Engineer: An exposed tryptophan, just ahead of the two active-site cysteines, marks this site on a thioredoxin from the PVC group of bacteria. The binder is a nanobody, numbered sequentially rather than by an antibody scheme.

Target: MPGRIQEAGANEFDSIVASGVVLVDFWAQWCGPCLMQIPILEKVAQKWGDRVKFVKVNVDQNTSIAARHGIRSIPILLLYKDGRVVRQLVGVQSETALDSVLEAVTAAGS

Starting nanobody: QVQLVESGGGLVQAGGSLRLSCAASGFTVREAYSYWYRQAPGKEREWVAAIAAGSGRTRYADSVKGRFTISRDNAKNTVYLQMNSLKPEDTAVYYCNVARLATPYLMEFYWGQGTQVTVSA

In silico complex, binder last:
């Protein structure tokens, strides 16, 4: 069910990540590890969707976003808090790893 | 150990043709997604063409469809971009880019140095 992970393009990316907690998955259709990551993200999004926005960016369709972020490997997950990248997670992440990072970032009120 | 070396760029008149080559070492091009990108002066790098790992399915940017063809030669471990009916707006540095598994959980991108294509009116 793709309803909790939204696709983002160049025109809306900056506004989407500008506020709140946003987890961005950089991926491509041909990327086997990326496809492994998607169902894990869907499970995490079911749990965290009230507190965290989940976004995916297809690097084939959004080369300017990928270049701007220096993306040299995928999957890469960038965690934004109020427009600032606060975590970078390289490669496939387990549900447990994602839960821990999201708990840390959402619990850190400051 | 992954290396990509582009060649075949140069100066050509509008309407002419060039074939770019991207010779790869350290991996097998059949098992990687391969891309051509280009960057004109003062502009962001843009995607031009792709050829899929395995299947070899190709895709093209709208601006080059019908004029450019991406292909690969597994025996020479080389990816090509055949550019026909060239226009002055095709002038750019062209980059070869490939994506391959670095681990079972991560794919890495690799870039060549670029080759200049200049299309005169």
């Amino acid at each position: 069910m793709p309803g909790r992970i939204q696709e983002a393009g160049a025109n809306e990316f900056d506004s989407i990540v500008a506020s709140g907690v946003v987890l961005v998955d950089f991926w491509a259709q041909w990327c086997g590890p990326c496809l492994m990551q998607i169902p894990i993200l869907e499970k995490v999004a079911q749990k965290w969707g009230d507190r965290v926005k989940f976004v995916k960016v297809n690097v084939d369709q959004n080369t300017s976003i990928a270049a701007r972020h220096g993306i040299r490997s995928i999957p890469i997950l960038l965690l934004y808090k109020d427009g600032r990248v606060v975590r970078q997670l390289v490669g496939v992440q387990s549900e447990t790893a994602l839960d821990s990072v999201l708990e840390a970032v959402t619990a850190a009120g400051s | 150990q992954v290396q990509l070396v582009e060649s075949g760029g140069g100066l050509v008149q509008a309407g002419g043709s060039l074939r770019l080559s991207c010779a790869a070492s350290g991996f097998t091009v059949r098992e990687a997604y391969s891309y051509w990108y280009r960057q004109a002066p003062g502009k962001e790098r843009e995607w031009v063409a792709a050829i899929a790992a395995g299947s070899g399915r190709t895709r093209y940017a709208d601006s080059v469809k019908g004029r450019f063809t991406i292909s690969r030669d597994n025996a020479k471990n080389t990816v090509y971009l055949q550019m026909n009916s060239l226009k002055p707006e095709d002038t750019a540095v062209y980059y070869c880019n490939v994506a391959r598994l670095a681990t079972p959980y991560l794919m890495e991108f690799y870039w060549g140095q670029g080759t200049q294509v200049t299309v005169s009116a």

How do the two meet?

Analyst: All structures and outcomes here are model predictions, untested by experiment. That tryptophan is the target's Trp30, surrounded by the binder's Tyr33, Tyr35, Ala99, Met107 and Phe109. In CDR3, binder residues 105, 107 and 109 form backbone hydrogen bonds to the target's Val92, Ile74 and Arg72, respectively. Off to one side, the binder's Arg59 pairs with the target's Asp60, and framework Tyr37 rests on the target's Thr63.

Engineer: Does Leu106Tyr, in the binder's CDR3, favour binding or disfavour it?

Analyst: It is predicted to disfavour it. The leucine nestles against the target's Ser73, Ile74, Val90 and Gly91, whereas the tyrosine variant has no reliable placement. A long, rigid ring may not fit that spot.

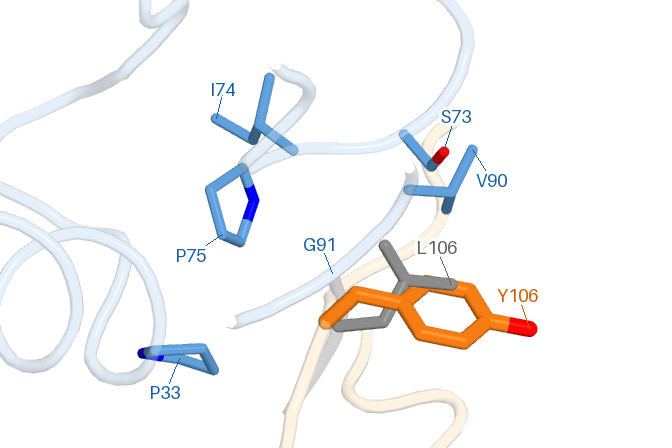
Leu106Tyr near the target's Ser73, Ile74, Val90 and Gly91, with the old side chain in gray, the new one in orange and target residues in blue. The close-ups each come from a single predicted structure, whose polar contacts are dashed; only those that persist from model to model count as bonds in the text.

Engineer: Is Pro104Ser, in the same loop, likely to make the binder stickier?

Analyst: No, likely less sticky. Both residues only graze the target's Pro33 and Met36, so contacts don't explain it. Proline restricts the backbone and may help hold CDR3 in shape.

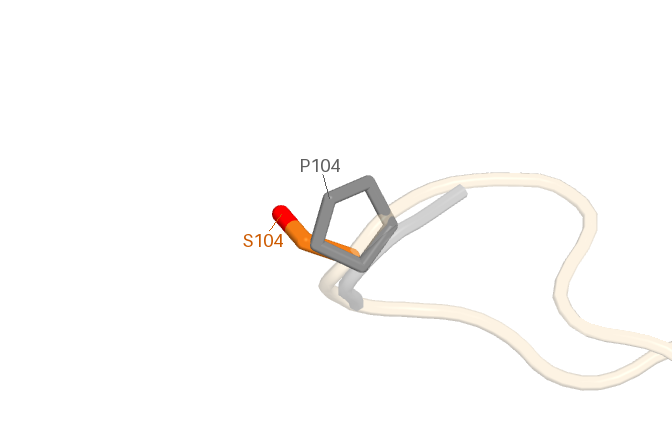
Pro104Ser, with no target residue close enough to be drawn.

Engineer: Does Met107Arg compromise recognition of the target?

Analyst: Yes, severely, in the prediction. This CDR3 methionine lies against the target's Trp30, Cys31 and Pro33, while its backbone bonds to Ile74. With arginine, the model finds no convincing complex. Burying a charge in such nonpolar surroundings is probably costly.

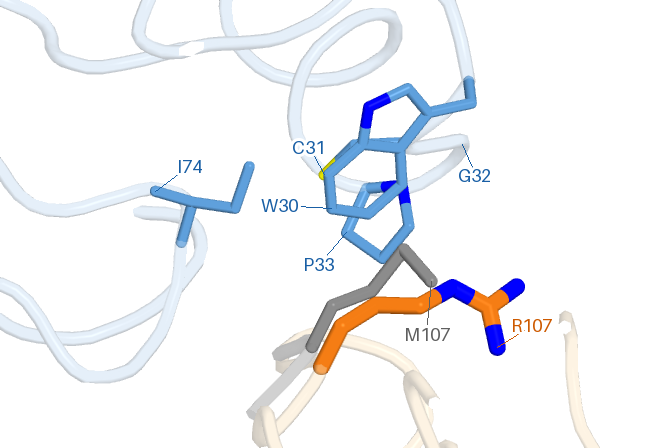
Met107Arg beside the target's Trp30, Cys31, Pro33 and Ile74.

Engineer: Does Tyr33Val, in CDR1, weaken or strengthen binding?

Analyst: Neither; predicted binding is steady. Valine still touches the target's Trp30. The binder's Tyr35, Ala99 and Met107 stop packing on that ring and Ala52 starts, while framework Glu44 and Arg45 gain hydrogen bonds to the target's Ser64 and Thr63. The gains may offset the losses, and the edit is not kept.

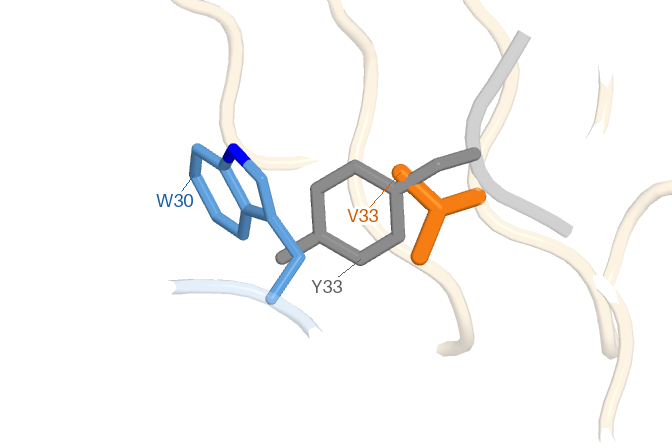
Tyr33Val next to the target's Trp30.

Engineer: Would the Tyr33Trp variant be a stronger or a weaker candidate?

Analyst: Weaker, the model suggests. Tyrosine's packing on the target's Trp30 gives way to an uncertain arrangement of the two proteins. Since valine is tolerated, the position seems to accept a smaller side chain more readily than a larger one.

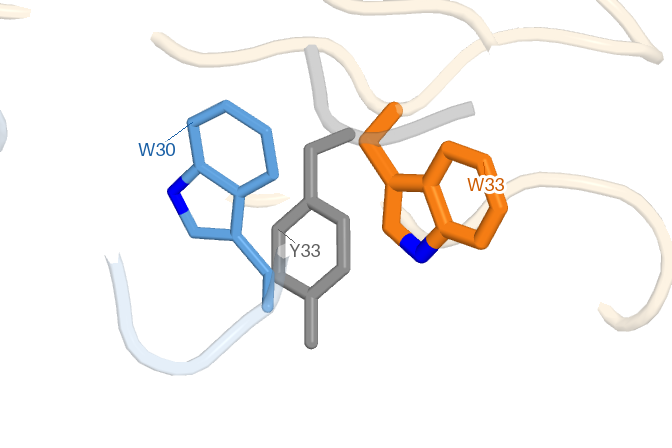
Tyr33Trp next to the target's Trp30.

Engineer: Does the Phe109Val variant bind more tightly than the best design so far?

Analyst: No, less tightly, by prediction. This CDR3 phenylalanine contacts the target's Trp30 and the stretch from Ile71 to Ile74. The valine variant can't be positioned with confidence, perhaps because so short a side chain covers too little of that surface.

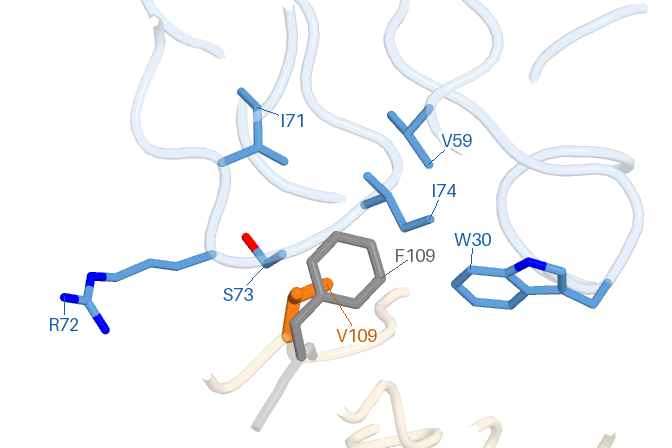
Phe109Val among the target's Trp30, Val59 and Ile71 to Ile74.

Engineer: Does Tyr105Leu, also in CDR3, favour binding or disfavour it?

Analyst: Neither, it seems from the model. Leucine loses tyrosine's contact with the target's Met36 but keeps both the packing and the backbone hydrogen bond with Val92. The ring therefore looks dispensable, though with nothing gained the tyrosine stays.

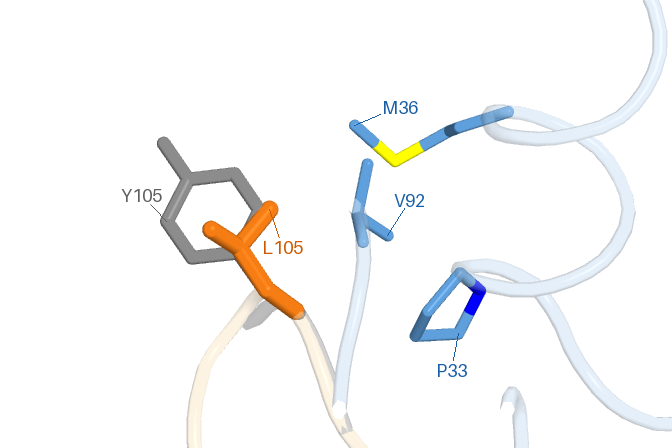
Tyr105Leu near the target's Pro33, Met36 and Val92.

Engineer: Is Leu101Val likely to make the binder stickier?

Analyst: No, likely less sticky. Leucine extends from CDR3 to the target's Pro33, while valine makes no lasting contact. Being one carbon shorter, it probably falls short of the proline ring.

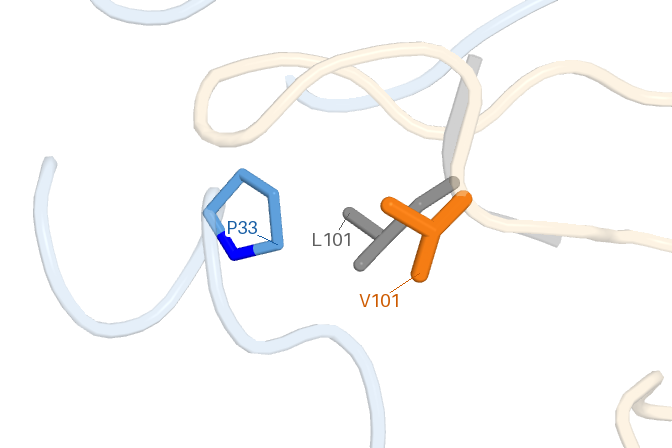
Leu101Val facing the target's Pro33.

Engineer: Does Leu106Gln compromise recognition?

Analyst: Yes, recognition is expected to suffer. The leucine's fit between the target's Ile74 and Val90 is replaced by no dependable pose. Glutamine is similar in size, which suggests that its polar amide is the trouble.

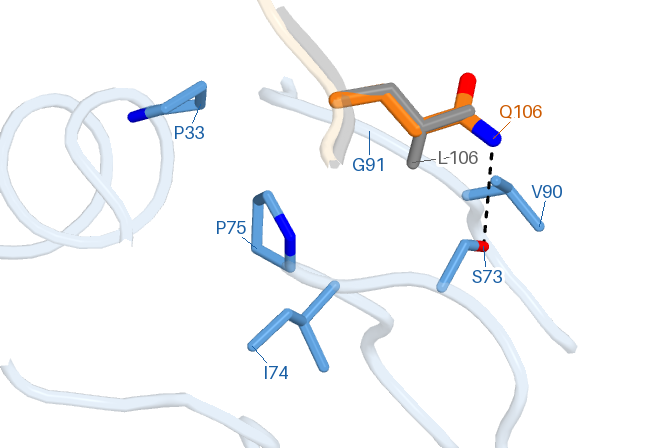
Leu106Gln near the target's Ser73, Ile74, Val90 and Gly91.

Engineer: Does Leu106Gly weaken or strengthen binding?

Analyst: It greatly weakens predicted binding, and the docking is again uncertain. Glycine leaves no side chain to pack on the target and may also loosen the loop. Together with tyrosine and glutamine, it points to a need for a medium-sized nonpolar residue.

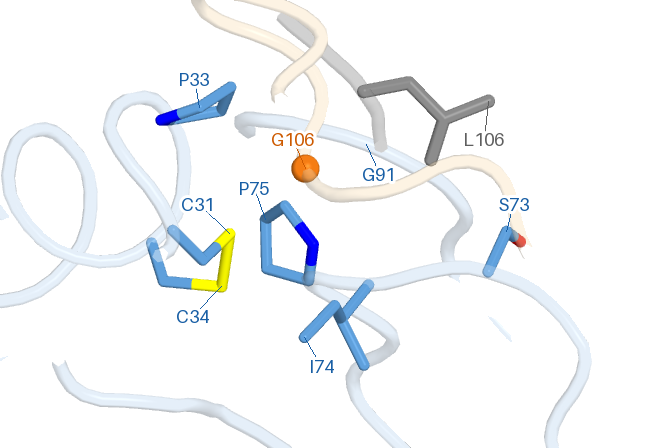
Leu106Gly, with the variant laid onto the earlier design's pose, near the target's Pro33, Ser73, Ile74 and Gly91.

Engineer: Would Ala52Lys, in CDR2, give a stronger or a weaker candidate?

Analyst: Neither; the two are predicted to be about equivalent. Neither residue keeps in steady touch with the target, so the lysine may simply face solvent. The binder's Tyr37 gains a hydrogen bond to the target's Trp30 without evident benefit, and alanine is retained.

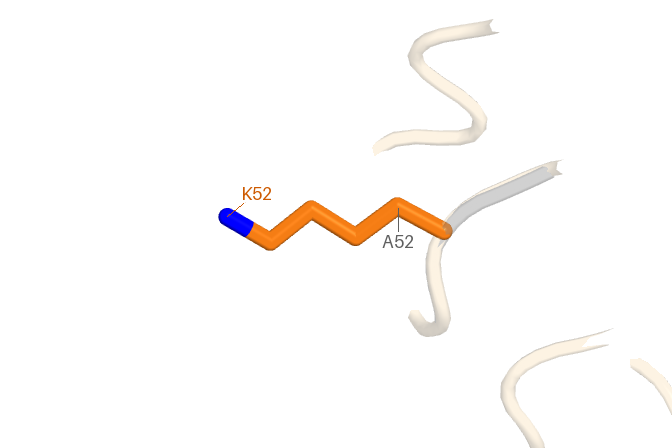
Ala52Lys, with the old binder laid onto the new pose and no target residue close enough to be drawn.

Engineer: Does the Phe109Glu variant bind more tightly than the best design so far?

Analyst: No, it is predicted to bind far less tightly, with no trustworthy pose. Where phenylalanine meets the target's Trp30, Ile71 and Ile74, a carboxylate would presumably shed water for little return, even with the target's Arg72 nearby.

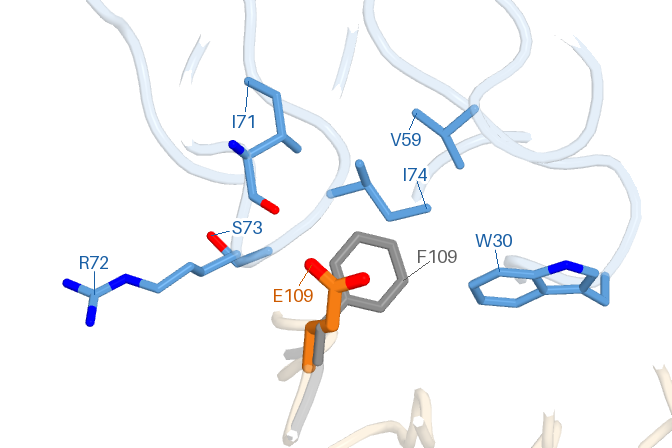
Phe109Glu, with the variant laid onto the earlier design's pose, among the target's Trp30, Val59 and Ile71 to Ile74.

Engineer: Does Ala102Pro, in CDR3, favour binding or disfavour it?

Analyst: The prediction is that it disfavours it. Contacts offer no explanation, as neither residue consistently meets the target. Proline may force an unsuitable bend on the loop.

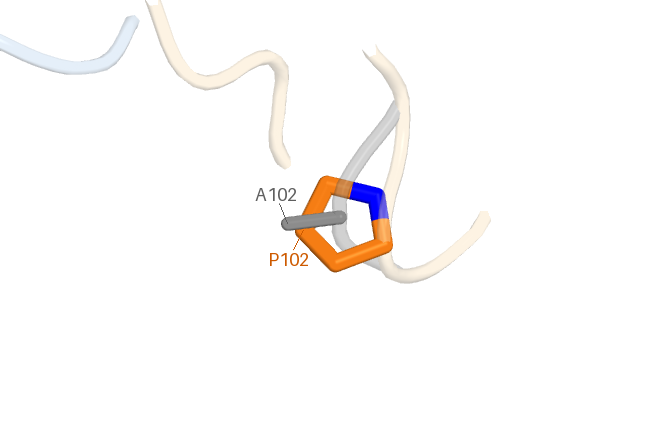
Ala102Pro, with no target residue close enough to be drawn.

Engineer: Is Arg59Val, in CDR2, likely to make the binder stickier?

Analyst: No, likely far less sticky. Arginine forms a salt bridge with the target's Asp60, which a short, uncharged valine cannot do, and the model no longer settles on a binding mode.

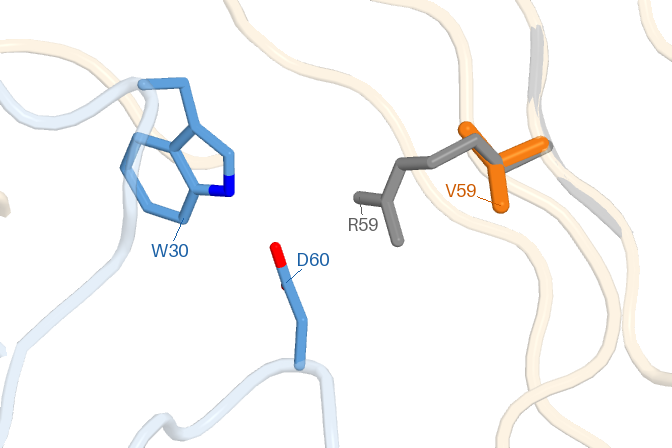
Arg59Val, with the variant laid onto the earlier design's pose, near the target's Trp30 and Asp60.

Engineer: Does Arg59Ala compromise recognition?

Analyst: Yes, the predicted loss is large, and the pose is again in doubt. Alanine also gives up the bridge to the target's Asp60. That makes valine's branching an unlikely culprit and implicates the loss of arginine's charge, its reach, or both.

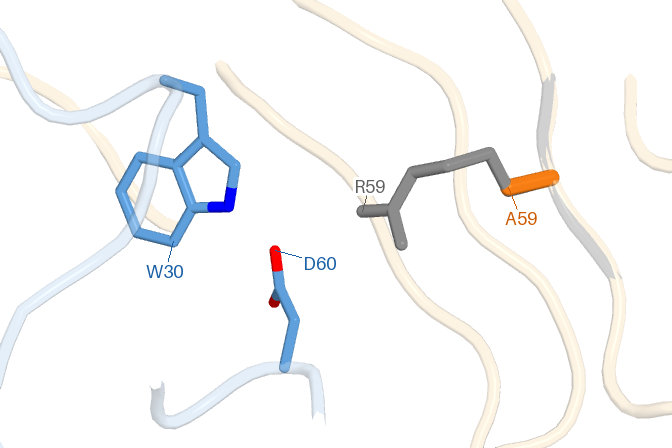
Arg59Ala, with the variant laid onto the earlier design's pose, near the target's Trp30 and Asp60.

Engineer: Does Phe109His weaken or strengthen binding?

Analyst: It sharply weakens modelled binding and leaves no credible placement. Histidine keeps a ring, but a polar one, which seems a poor substitute for phenylalanine against the target's Trp30 and isoleucines.

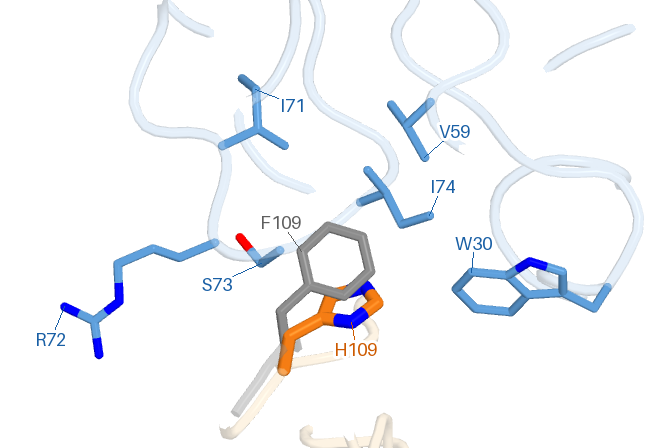
Phe109His among the target's Trp30, Val59 and Ile71 to Ile74.

Engineer: Would Ala99Arg, near the start of CDR3, give a stronger or a weaker candidate?

Analyst: Stronger, by prediction, and it becomes the best design so far. Both residues pack on the target's Trp30, but arginine offers a longer chain and a positive group that could interact favourably with the ring. The binder's Phe109 also gains contact with the target's Val59, while the binder's Tyr35 stops packing on Trp30.

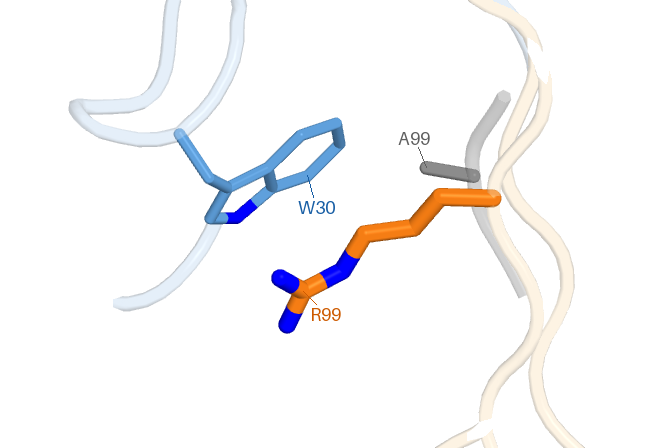
Ala99Arg next to the target's Trp30.

Engineer: From there, does the Arg99Asn variant bind more tightly than the best design so far?

Analyst: No, far less tightly, the model indicates. Asparagine still touches the target's Trp30, so contact alone doesn't account for it. Like alanine, it lacks arginine's length and charge, which may be what matters. Arg99 stays.

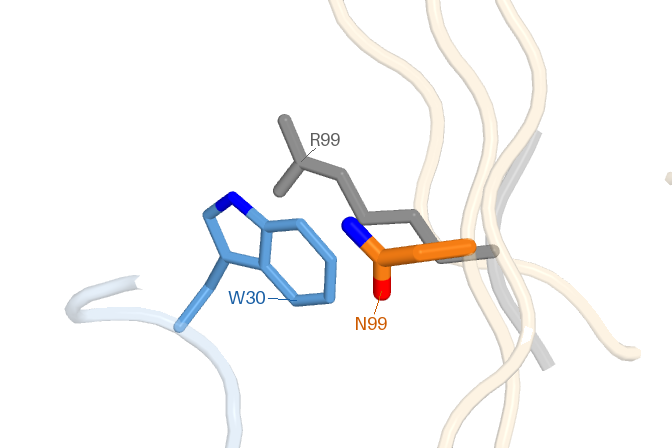
Arg99Asn next to the target's Trp30.

Engineer: With Arg99 in place, does Phe109Ile favour binding or disfavour it?

Analyst: It is predicted to favour it strongly, and it is kept. Isoleucine retains the backbone bond to the target's Arg72 and the packing on Arg72, Ser73 and Ile74, but gives up Trp30, Val59 and Ile71. The binder's Arg99 and Met107 also stop packing on Trp30, and its Leu106 loses Ile74. Meanwhile the binder's Tyr33 packs on Trp30, and its Tyr37 hydrogen-bonds to the target's Asp60 and rests on Thr63.

A slimmer nonpolar side chain may let the whole interface settle differently. The valine, glutamate and histidine variants all had Ala99, so isoleucine's advantage could depend partly on the arginine.

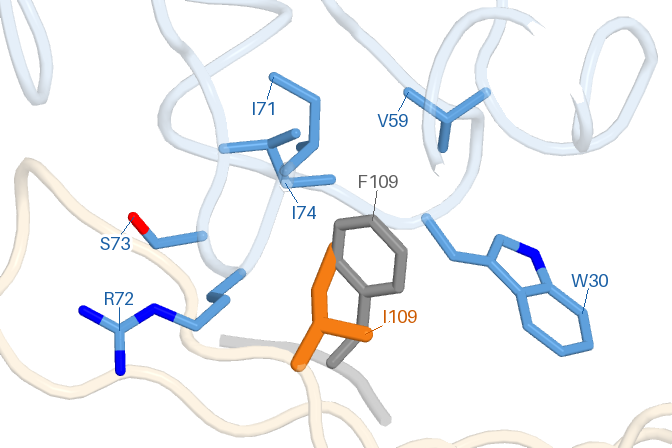
Phe109Ile among the target's Trp30, Val59 and Ile71 to Ile74.

Engineer: Which design comes out best overall?

Analyst: The one carrying Ala99Arg and Phe109Ile, with a confidently modelled interface and far better predicted binding than the start.

Final nanobody: QVQLVESGGGLVQAGGSLRLSCAASGFTVREAYSYWYRQAPGKEREWVAAIAAGSGRTRYADSVKGRFTISRDNAKNTVYLQMNSLKPEDTAVYYCNVRRLATPYLMEIYWGQGTQVTVSA

Here the binder's Arg99 makes the salt bridge with the target's Asp60. The binder's Arg59 instead hydrogen-bonds to the target's Gln29 and packs on Trp30, alongside binder residues Tyr33, Ala50 and Ala52. Framework Glu44 and Arg45 add hydrogen bonds to the target's Ser64 and Thr63.

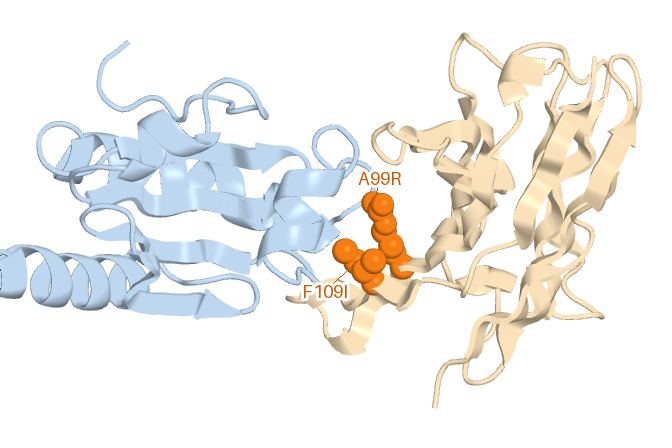
The final complex, with the target in pale blue, the binder in pale orange and the side chains that differ from the start as orange spheres.

Engineer: So what does this target want from a binder?

Analyst: The predictions favour a CDR3 whose backbone bonds to the target's Arg72, Ile74 and Val92, with well-fitted nonpolar side chains along it. On the binder, that means leucine at 101 to reach the target's Pro33, tyrosine or leucine at 105, leucine at 106, methionine at 107 and, at least alongside Arg99, isoleucine at 109. They also favour arginines at binder positions 59 and 99, around the target's Trp30 and Asp60, and something smaller than tryptophan at 33.

They argue against polar or charged replacements at binder positions 106, 107 and 109, against shortening 59, 99 or 101, and against tyrosine or glycine at 106. Even residues with little target contact deserve care, since adding a proline at 102 and removing the one at 104 each lower predicted binding.